# Mutating an antibody against NusA

The target is the probable transcription termination protein NusA from the TACK group of archaea, or possibly one domain of it.

Target sequence: MPSIRLTAEEMRYITLFESLTGAVTRDCIIDNKLNRLIFIVKPGDMGLAIGKRGSNVRRLQKMLGKTIEVVEYAEEPEEFIKNSLSPARVRAVKISKSPNGRKIAYVTIEPQDKGLAIGREGKNIARARMIAKRYFDIDHIVVV

The starting design is an antibody Fv: VH: QVQLQESGPGLVKPSQTLSLTCSFSGFSFDKSEYFVGWIRQPSGKGLEWLAYIDPEGSTAYNPSLKSRLTISKDTSKNQVSLKITSVTAADTAVYFCARIDSIDFDYWGQGTLVTVSS VL: DIQMTQSTSSLSASVGDRVTITCRASQRISGRLAWYQQKPGKAVKLLIYYADNLQSGVPSRFSGSGSGTDYTLTISSLQQEDFATYFCQQSYNYPWTFGQGTKLEIK

Predicted starting complex, target first:
């Protein structure tokens, strides 16, 4: 399992999120550029995290003044990157090394979903890149 | 800031090829994650999506029109073009180009009327 | 093809009214629905994306809701500048398709 160091601020957000939602939460990525928090939750806890009709996410957004996003944890890098590109329908993820030794993930998206994988102003692909770097030291994601 | 403008011939004879150009500004097409697409509206009728193209040249077409449509780009000029071959009176419409942010048309041109008539 | 149906083609209302416009998809579209405003002589304007997200620069009196096949656009207190034609559009499958439009007129 990747070793993730949490700051005091990240731990406070995780504690709040778990207290409100009941979802077991492994990580919180703080994205100040886009004023969002990205919570990484245990497999199977997405429903608790989001709440009925998104109620938990909306409540947290109001409380914190930040956009709240939730991604399901996966042990395998391919599955985790797939989860981080939700709701885009991902066909495949392949991870390889470039000639200079940097890791690159090649993601095949259903053609109709390329725009969703990128997301509004590129924010969805940026989320996937942050997770890939943080957990697996993957330097680039290429959408094919 | 973001602006798109259509230009076209106004009048086209049946069986000819209709050529349209979208000129845009206020965003980078070669360095952004925006797409550009075309929509048309016949007089008094609904909107019909035609095609889009991304900055890498990948395209998508309305399947019902795919055999007659070609979308292309000139990134250095901030232009996207659409060709429709073998036009008929059914192709008479106002033609819009629009920017796509993710899956939605967030900025539209004013539209240009094309009439197909002998 | 996914057919988008706006059952009301024309709707009359007064300034200050709450107005609801409906849109039905012929199959589930997973919230991949946008609302647009069209006025004569003006560029079409995106109002709502992803079913219920307000586009930047759009007044907060506009809101979207719905899921599955049934979606609504609501204007909570109608203003004079809101008289226009409103279209829904799905982006779930190709071809991307639009509703026929609902014209909102002053009473």
């Amino acid at each position: 399992m990747p070793s993730i160091r949490l700051t005091a601020e990240e731990m406070r957000y995780i504690t709040l999120f778990e207290s409100l939602t009941g979802a077991v939460t492994r990580d919180c990525i703080i994205d100040n550029k886009l004023n969002r928090l990205i919570f990484i939750v245990k497999p199977g806890d997405m429903g608790l995290a989001i709440g009925k009709r998104g109620s938990n996410v909306r409540r947290l957004q109001k409380m914190l003044g930040k956009t709240i996003e939730v991604v399901e944890y996966a042990e395998e890098p391919e599955e985790f990157i797939k989860n981080s590109l939700s709701p885009a329908r991902v066909r495949a993820v392949k991870i390889s090394k470039s000639p200079n030794g940097r890791k690159i993930a090649y993601v095949t998206i259903e053609p109709q979903d390329k725009g969703l994988a990128i997301g509004r102003e590129g924010k969805n692909i940026a989320r996937a890149r942050m997770i890939a770097k943080r957990y697996f030291d993957i330097d680039h994601i290429v959408v094919v | 800031q973001v602006q798109l403008q259509e230009s076209g011939p106004g009048l086209v004879k049946p069986s000819q090829t209709l050529s349209l150009t979208c000129s845009f500004s206020g965003f980078s097409f070669d360095k952004s994650e925006y797409f550009v697409g075309w929509i048309r509206q016949p007089s008094g009728k609904g909107l019909e999506w035609l095609a889009y193209i991304d900055p890498e040249g990948s395209t998508a077409y309305n399947p019902s029109l795919k055999s007659r449509l070609t979308i292309s780009k000139d990134t250095s000029k901030n232009q996207v073009s659409l060709k429709i071959t073998s036009v008929t009176a059914a192709d008479t419409a106002v033609y819009f180009c629009a920017r796509i942010d993710s899956i939605d048309f967030d900025y539209w041109g004013q539209g240009t009327l094309v009439t197909v008539s002998s | 093809d996914i057919q988008m149906t706006q059952s009301t083609s024309s709707l009359s209302a007064s300034v200050g009214d709450r107005v609801t416009i409906t849109c039905r998809a012929s199959q589930r579209i997973s919230g991949r629905l946008a609302w647009y405003q069209q006025k004569p002589g003006k560029a079409v304007k995106l109002l709502i994306y992803y079913a219920d997200n307000l586009q930047s620069g759009v007044p907060s009196r506009f809101s979207g809701s719905g899921s599955g096949t049934d979606y609504t656009l609501t204007i909570s207190s109608l203003q004079q500048e809101d008289f226009a034609t409103y279209f829904c559009q799905q982006s779930y499958n190709y071809p991307w398709t639009f509703g026929q439009g609902t014209k909102l007129e002053i009473k």

The site comprises a helical stretch from Pro111 to Ile118, the following loop from Gly119 to Gly122, and the loop residues Pro87 and Arg89. Target residues carry no prefix, while H: and L: mark the antibody's heavy and light chains, each numbered sequentially. All structures and binding outcomes here are computational predictions, and none has been measured.

## Isoleucine in place of H:Ser102

What does a branched hydrophobic side chain do at this CDR-H3 position? The mutation is computed to be unfavorable. Serine hydrogen-bonds to the Gly115 backbone and rests against Gly119 and Arg120. Isoleucine adds bulk and lacks the hydroxyl, either of which may matter, but the candidate cannot be placed reliably. The starting design remains the parent sequence.

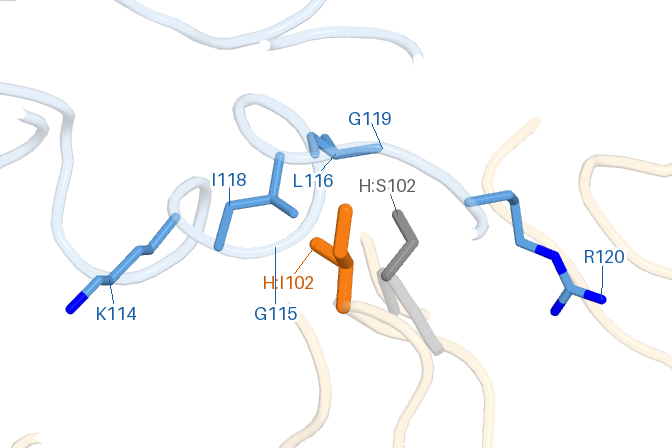
Isoleucine (orange) in place of H:Ser102 (gray), laid onto the earlier pose, with target residues including Gly115, Gly119 and Arg120 in blue. Each close-up shows one of several predicted models, with close polar atoms joined by dashes; a bond that most other predictions lack is treated as absent in the text.

## Lysine in place of H:Ser32

How does a long, positive side chain fare in CDR-H1? It is computed to be favorable, and this candidate becomes the parent sequence. Serine makes no consistent contact, lysine only grazes Ile118, and H:Ile103 loses its contact with Gly115. These contacts do not explain the gain.

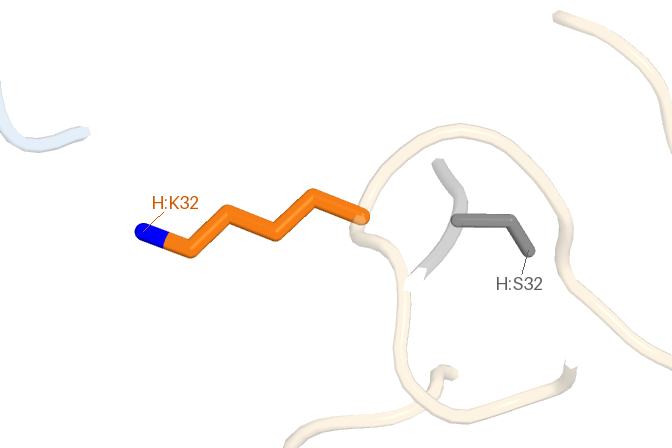
Lysine in place of H:Ser32, with the old binder laid onto the new pose and no target residue near enough to draw.

## Tryptophan in place of H:Ser102

What about an aromatic ring at the CDR-H3 serine? Tryptophan is computed to be strongly unfavorable, and no dependable pose emerges. Like isoleucine, it removes the hydroxyl that bonds to Gly115. Both results suggest that this spot against the target's backbone suits a small polar residue.

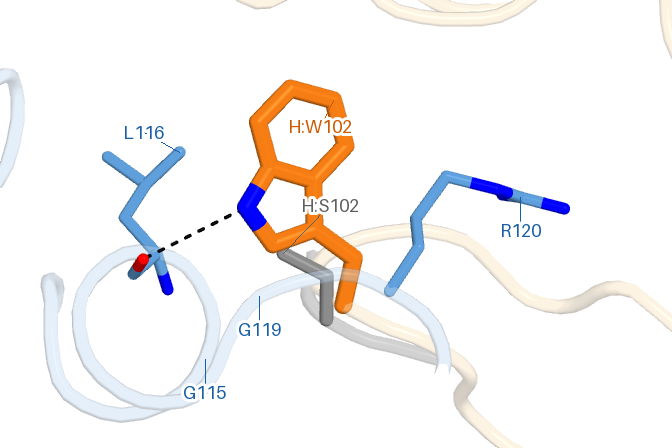
Tryptophan in place of H:Ser102, with Gly115, Leu116, Gly119 and Arg120.

## Arginine in place of H:Glu56

What follows from reversing a charge in CDR-H2? The reversal is computed to be highly unfavorable. Glutamate forms a salt bridge with Lys114. The candidate's pose is uncertain, but arginine probably turns that attraction into repulsion.

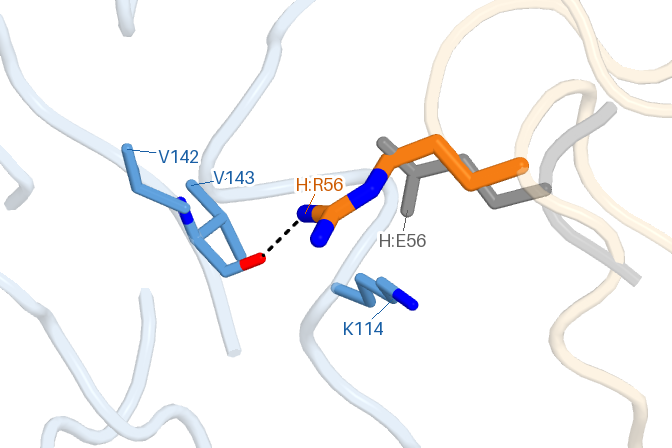
Arginine in place of H:Glu56, with Lys114, Val142 and Val143.

## Arginine in place of H:Phe35

How does trading a CDR-H1 ring for a charge turn out? This candidate is computed to be very unfavorable. Phenylalanine lies against Lys114, Gly115 and Ile118, whereas arginine yields no trustworthy placement. It likely sacrifices nonpolar packing while bringing positive charge near Lys114.

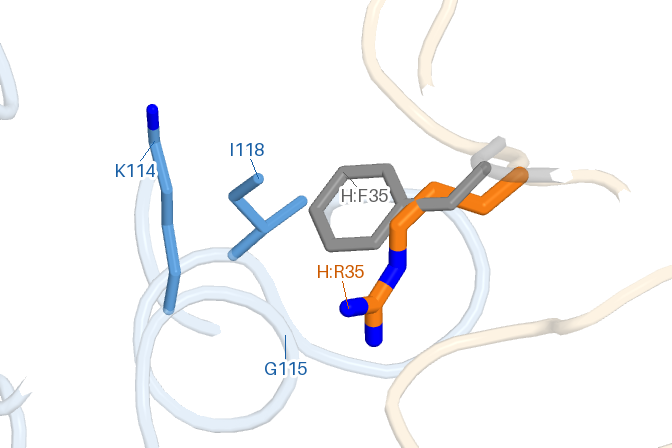
Arginine in place of H:Phe35, with Lys114, Gly115 and Ile118.

## Leucine in place of L:Tyr94

What happens when this CDR-L3 residue becomes aliphatic? The mutation is computed to be strongly unfavorable. In the parent sequence, tyrosine covers Pro111 and Gln112 and hydrogen-bonds to the Pro111 backbone. Leucine has neither a flat ring nor a hydroxyl, which may be why the complex cannot be modelled with confidence.

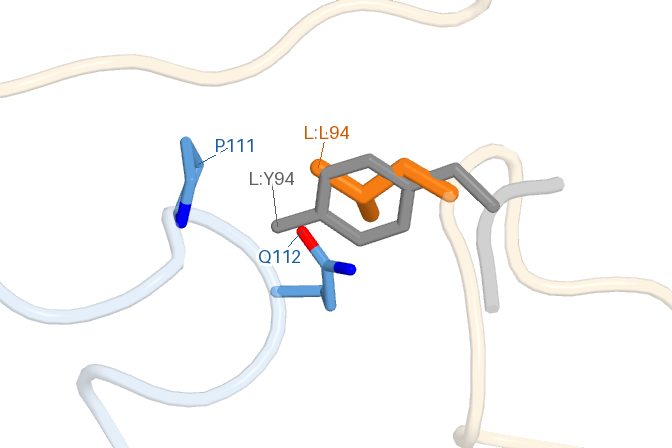
Leucine in place of L:Tyr94, with Pro111 and Gln112.

## Aspartate in place of L:Tyr50

Does a short acid suit this CDR-L2 position? Aspartate is computed to be unfavorable. Tyrosine leans on Leu116, while aspartate makes no lasting contact with the target. A small charged group is presumably a poor partner for that hydrophobic side chain.

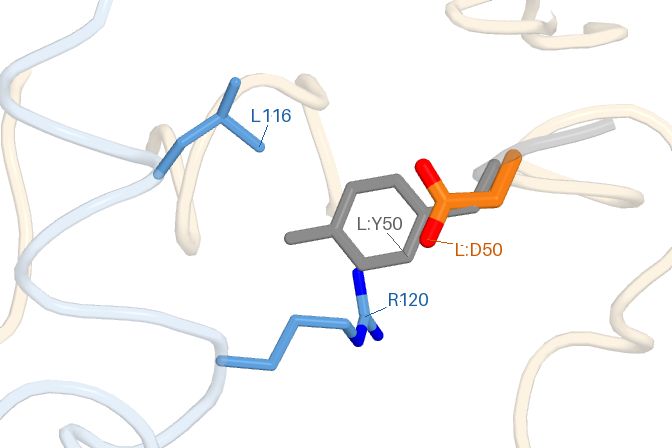
Aspartate in place of L:Tyr50, with Leu116 and Arg120.

## Tryptophan in place of H:Ile103

What does enlarging a hydrophobic CDR-H3 residue do? The result is computed to be highly unfavorable. Isoleucine sits against Leu116, and the tryptophan candidate has no reliable pose. The larger ring may simply not fit against the helix.

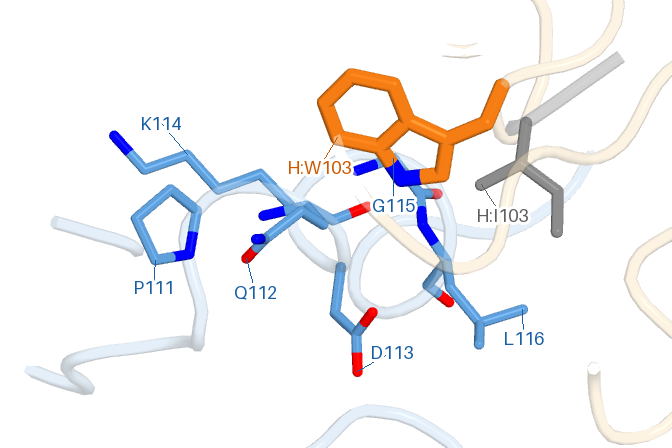
Tryptophan in place of H:Ile103, with the target from Pro111 to Leu116.

## Asparagine in place of H:Asp101

What if a CDR-H3 acid loses its charge but keeps its shape? This is computed to be favorable, so asparagine joins H:Lys32 in the parent sequence. Aspartate contacts Arg120 and hydrogen-bonds to the Glu121 backbone, but lies close to that glutamate's negative charge. Asparagine keeps only the Arg120 contact in this model, so relief of repulsion is the likely benefit.

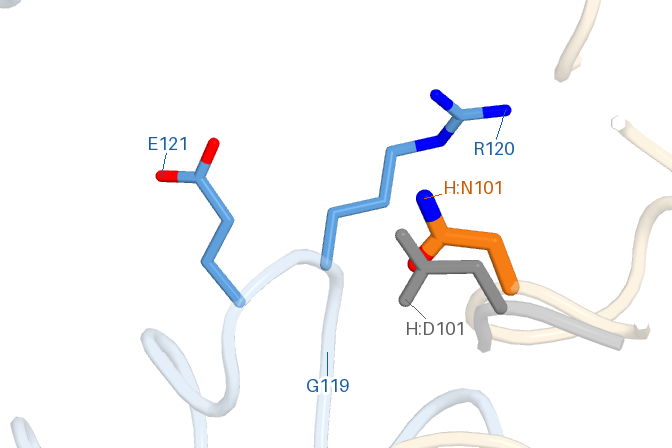
Asparagine in place of H:Asp101, with Gly119, Arg120 and Glu121.

## Isoleucine in place of L:Arg32

How does a nonpolar residue compare with this CDR-L1 arginine? Isoleucine is computed to be unfavorable. Although close to the positive Arg89, arginine forms a salt bridge with Asp113 and a hydrogen bond to the Pro87 backbone. Isoleucine merely brushes Leu116, and L:Tyr50 loses contact with Pro87. Gains elsewhere, including hydrogen bonds from H:Asn101 to Glu121, apparently do not compensate.

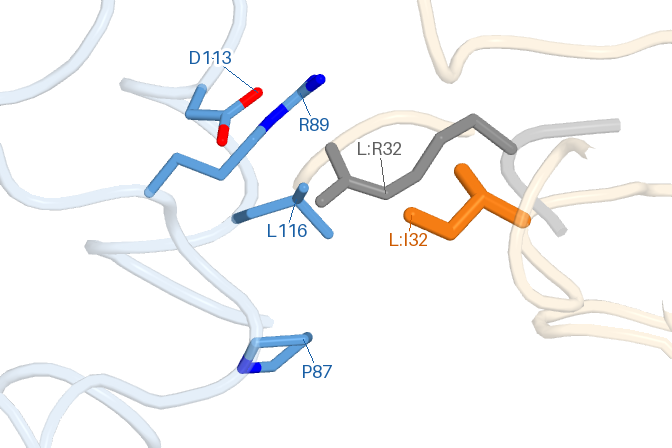
Isoleucine in place of L:Arg32, with Pro87, Arg89, Asp113 and Leu116.

## Histidine in place of L:Arg32

And a polar ring at the same position? Histidine, too, is computed to be unfavorable. It only skims Arg89, Asp113 and Leu116, and L:Tyr50 comes away from Leu116. Both replacements lose the bonds to Asp113 and Pro87, suggesting that arginine's reach and charge matter.

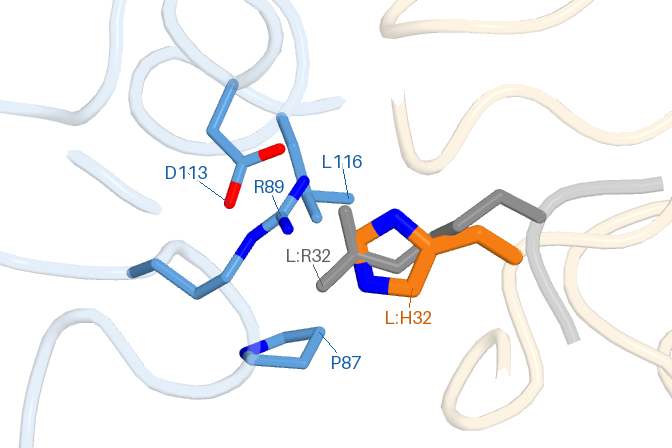
Histidine in place of L:Arg32, with Pro87, Arg89, Asp113 and Leu116.

## Serine in place of H:Asp104 and glycine in place of L:Tyr92

What comes of shrinking residues in both CDR3 loops? The pair is computed to be unfavorable. Serine gives up aspartate's salt bridge with Arg120. Glycine keeps a backbone hydrogen bond to Arg89 but loses tyrosine's packing and side-chain hydrogen bond there. H:Asn101 and H:Ile103 gain contacts, seemingly to little avail. Neither mutation can be blamed alone.

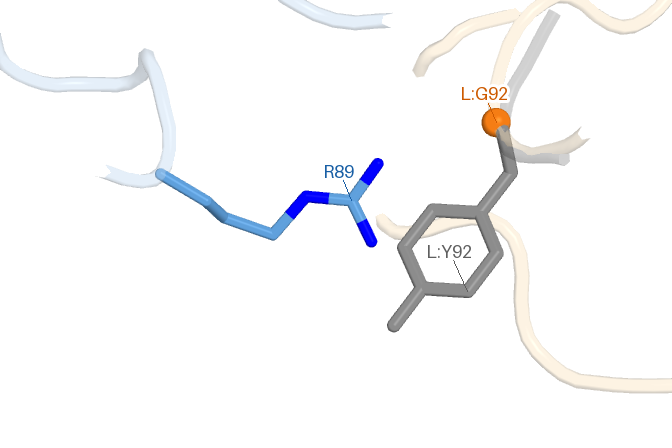
Glycine in place of L:Tyr92, with Arg89.

## Threonine in place of L:Tyr92

What if only that tyrosine changes, now to threonine? The candidate is computed to be about neutral, and the parent sequence keeps tyrosine. Threonine makes only glancing contact with Arg89 and Gln112, and other light-chain contacts with Pro87 and Gln112 disappear. New contacts from H:Tyr34 and H:Asn101 to Glu121 may offset this. The ring thus seems dispensable, so the preceding loss could reflect the missing H:Asp104 salt bridge or a cost peculiar to glycine.

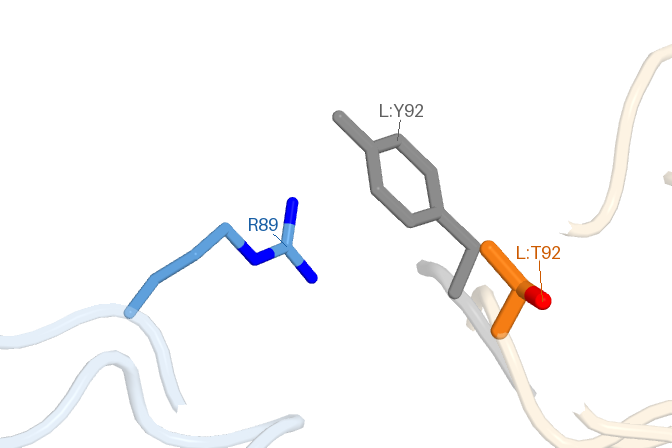
Threonine in place of L:Tyr92, with Arg89.

## Tyrosine in place of H:Glu33 and aspartate in place of H:Ser58

What results when CDR-H1 loses an acid and CDR-H2 gains one? The combination is computed to be favorable, and both mutations enter the parent sequence. Glutamate rests on Glu121, whereas tyrosine spans Glu121 and Gly122 without a negative charge. Serine hardly reaches Lys114, whereas aspartate forms a salt bridge with it. H:Tyr34 and H:Asn101 also gain hydrogen bonds to Glu121, though L:Tyr50 leaves Pro87. Better charge matching is a plausible cause, but the mutations' contributions cannot be separated.

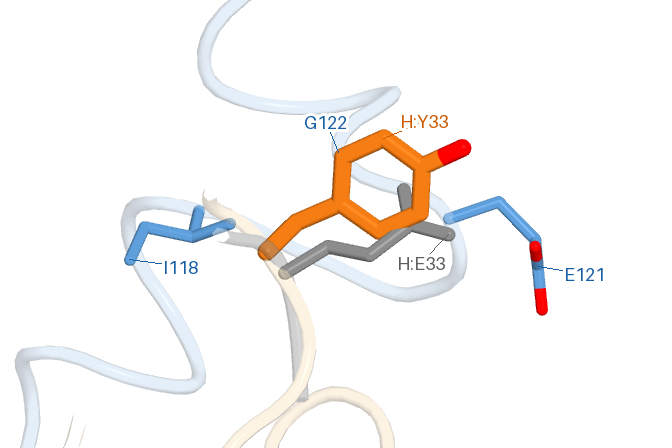
Tyrosine in place of H:Glu33, with Ile118, Glu121 and Gly122.

## Threonine in place of L:Tyr49

How does a smaller side chain do at this framework position? It is computed to be unfavorable, so tyrosine stays. The ring lies against Arg120, which threonine scarcely meets, and H:Ile103 loses contact with Gly115. The lost packing seems to outweigh any relief from H:Asp106 no longer sitting near Glu121.

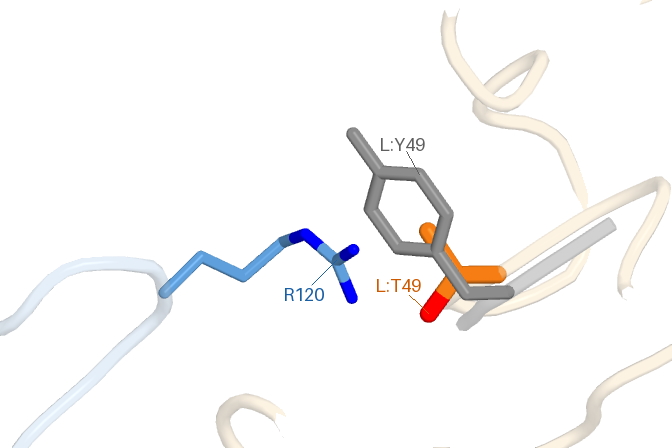
Threonine in place of L:Tyr49, with Arg120.

## The resulting design and what NusA asks of a binder

The best design overall carries lysine in place of H:Ser32, tyrosine in place of H:Glu33, aspartate in place of H:Ser58 and asparagine in place of H:Asp101. It is computed to be far more favorable than the start, and its interface is predicted with confidence.

Final sequence: VH: QVQLQESGPGLVKPSQTLSLTCSFSGFSFDKKYYFVGWIRQPSGKGLEWLAYIDPEGDTAYNPSLKSRLTISKDTSKNQVSLKITSVTAADTAVYFCARINSIDFDYWGQGTLVTVSS VL: DIQMTQSTSSLSASVGDRVTITCRASQRISGRLAWYQQKPGKAVKLLIYYADNLQSGVPSRFSGSGSGTDYTLTISSLQQEDFATYFCQQSYNYPWTFGQGTKLEIK

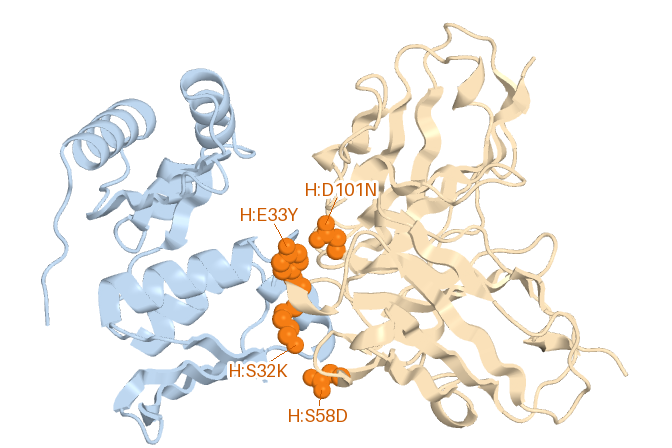
The final complex, with the target pale blue, the binder pale orange and side chains that differ from the start as orange spheres.

The predictions favor acids around Lys114, supplied by H:Asp54, H:Glu56 and H:Asp58, and the long, positive L:Arg32 opposite Asp113. Beside Glu121 they favor neutral residues, most clearly H:Asn101 and possibly H:Tyr33. The helix is best served by the rings of H:Phe35, L:Tyr50 and L:Tyr94, the moderately sized H:Ile103 and the small, polar H:Ser102. Arg120 is well matched by the ring of L:Tyr49 and probably the charge of H:Asp104, while L:Tyr92 tolerates threonine.

The same predictions argue against extra bulk at H:Ser102 or H:Ile103, positive charge near Lys114, and removing the rings that meet the helix and Arg120.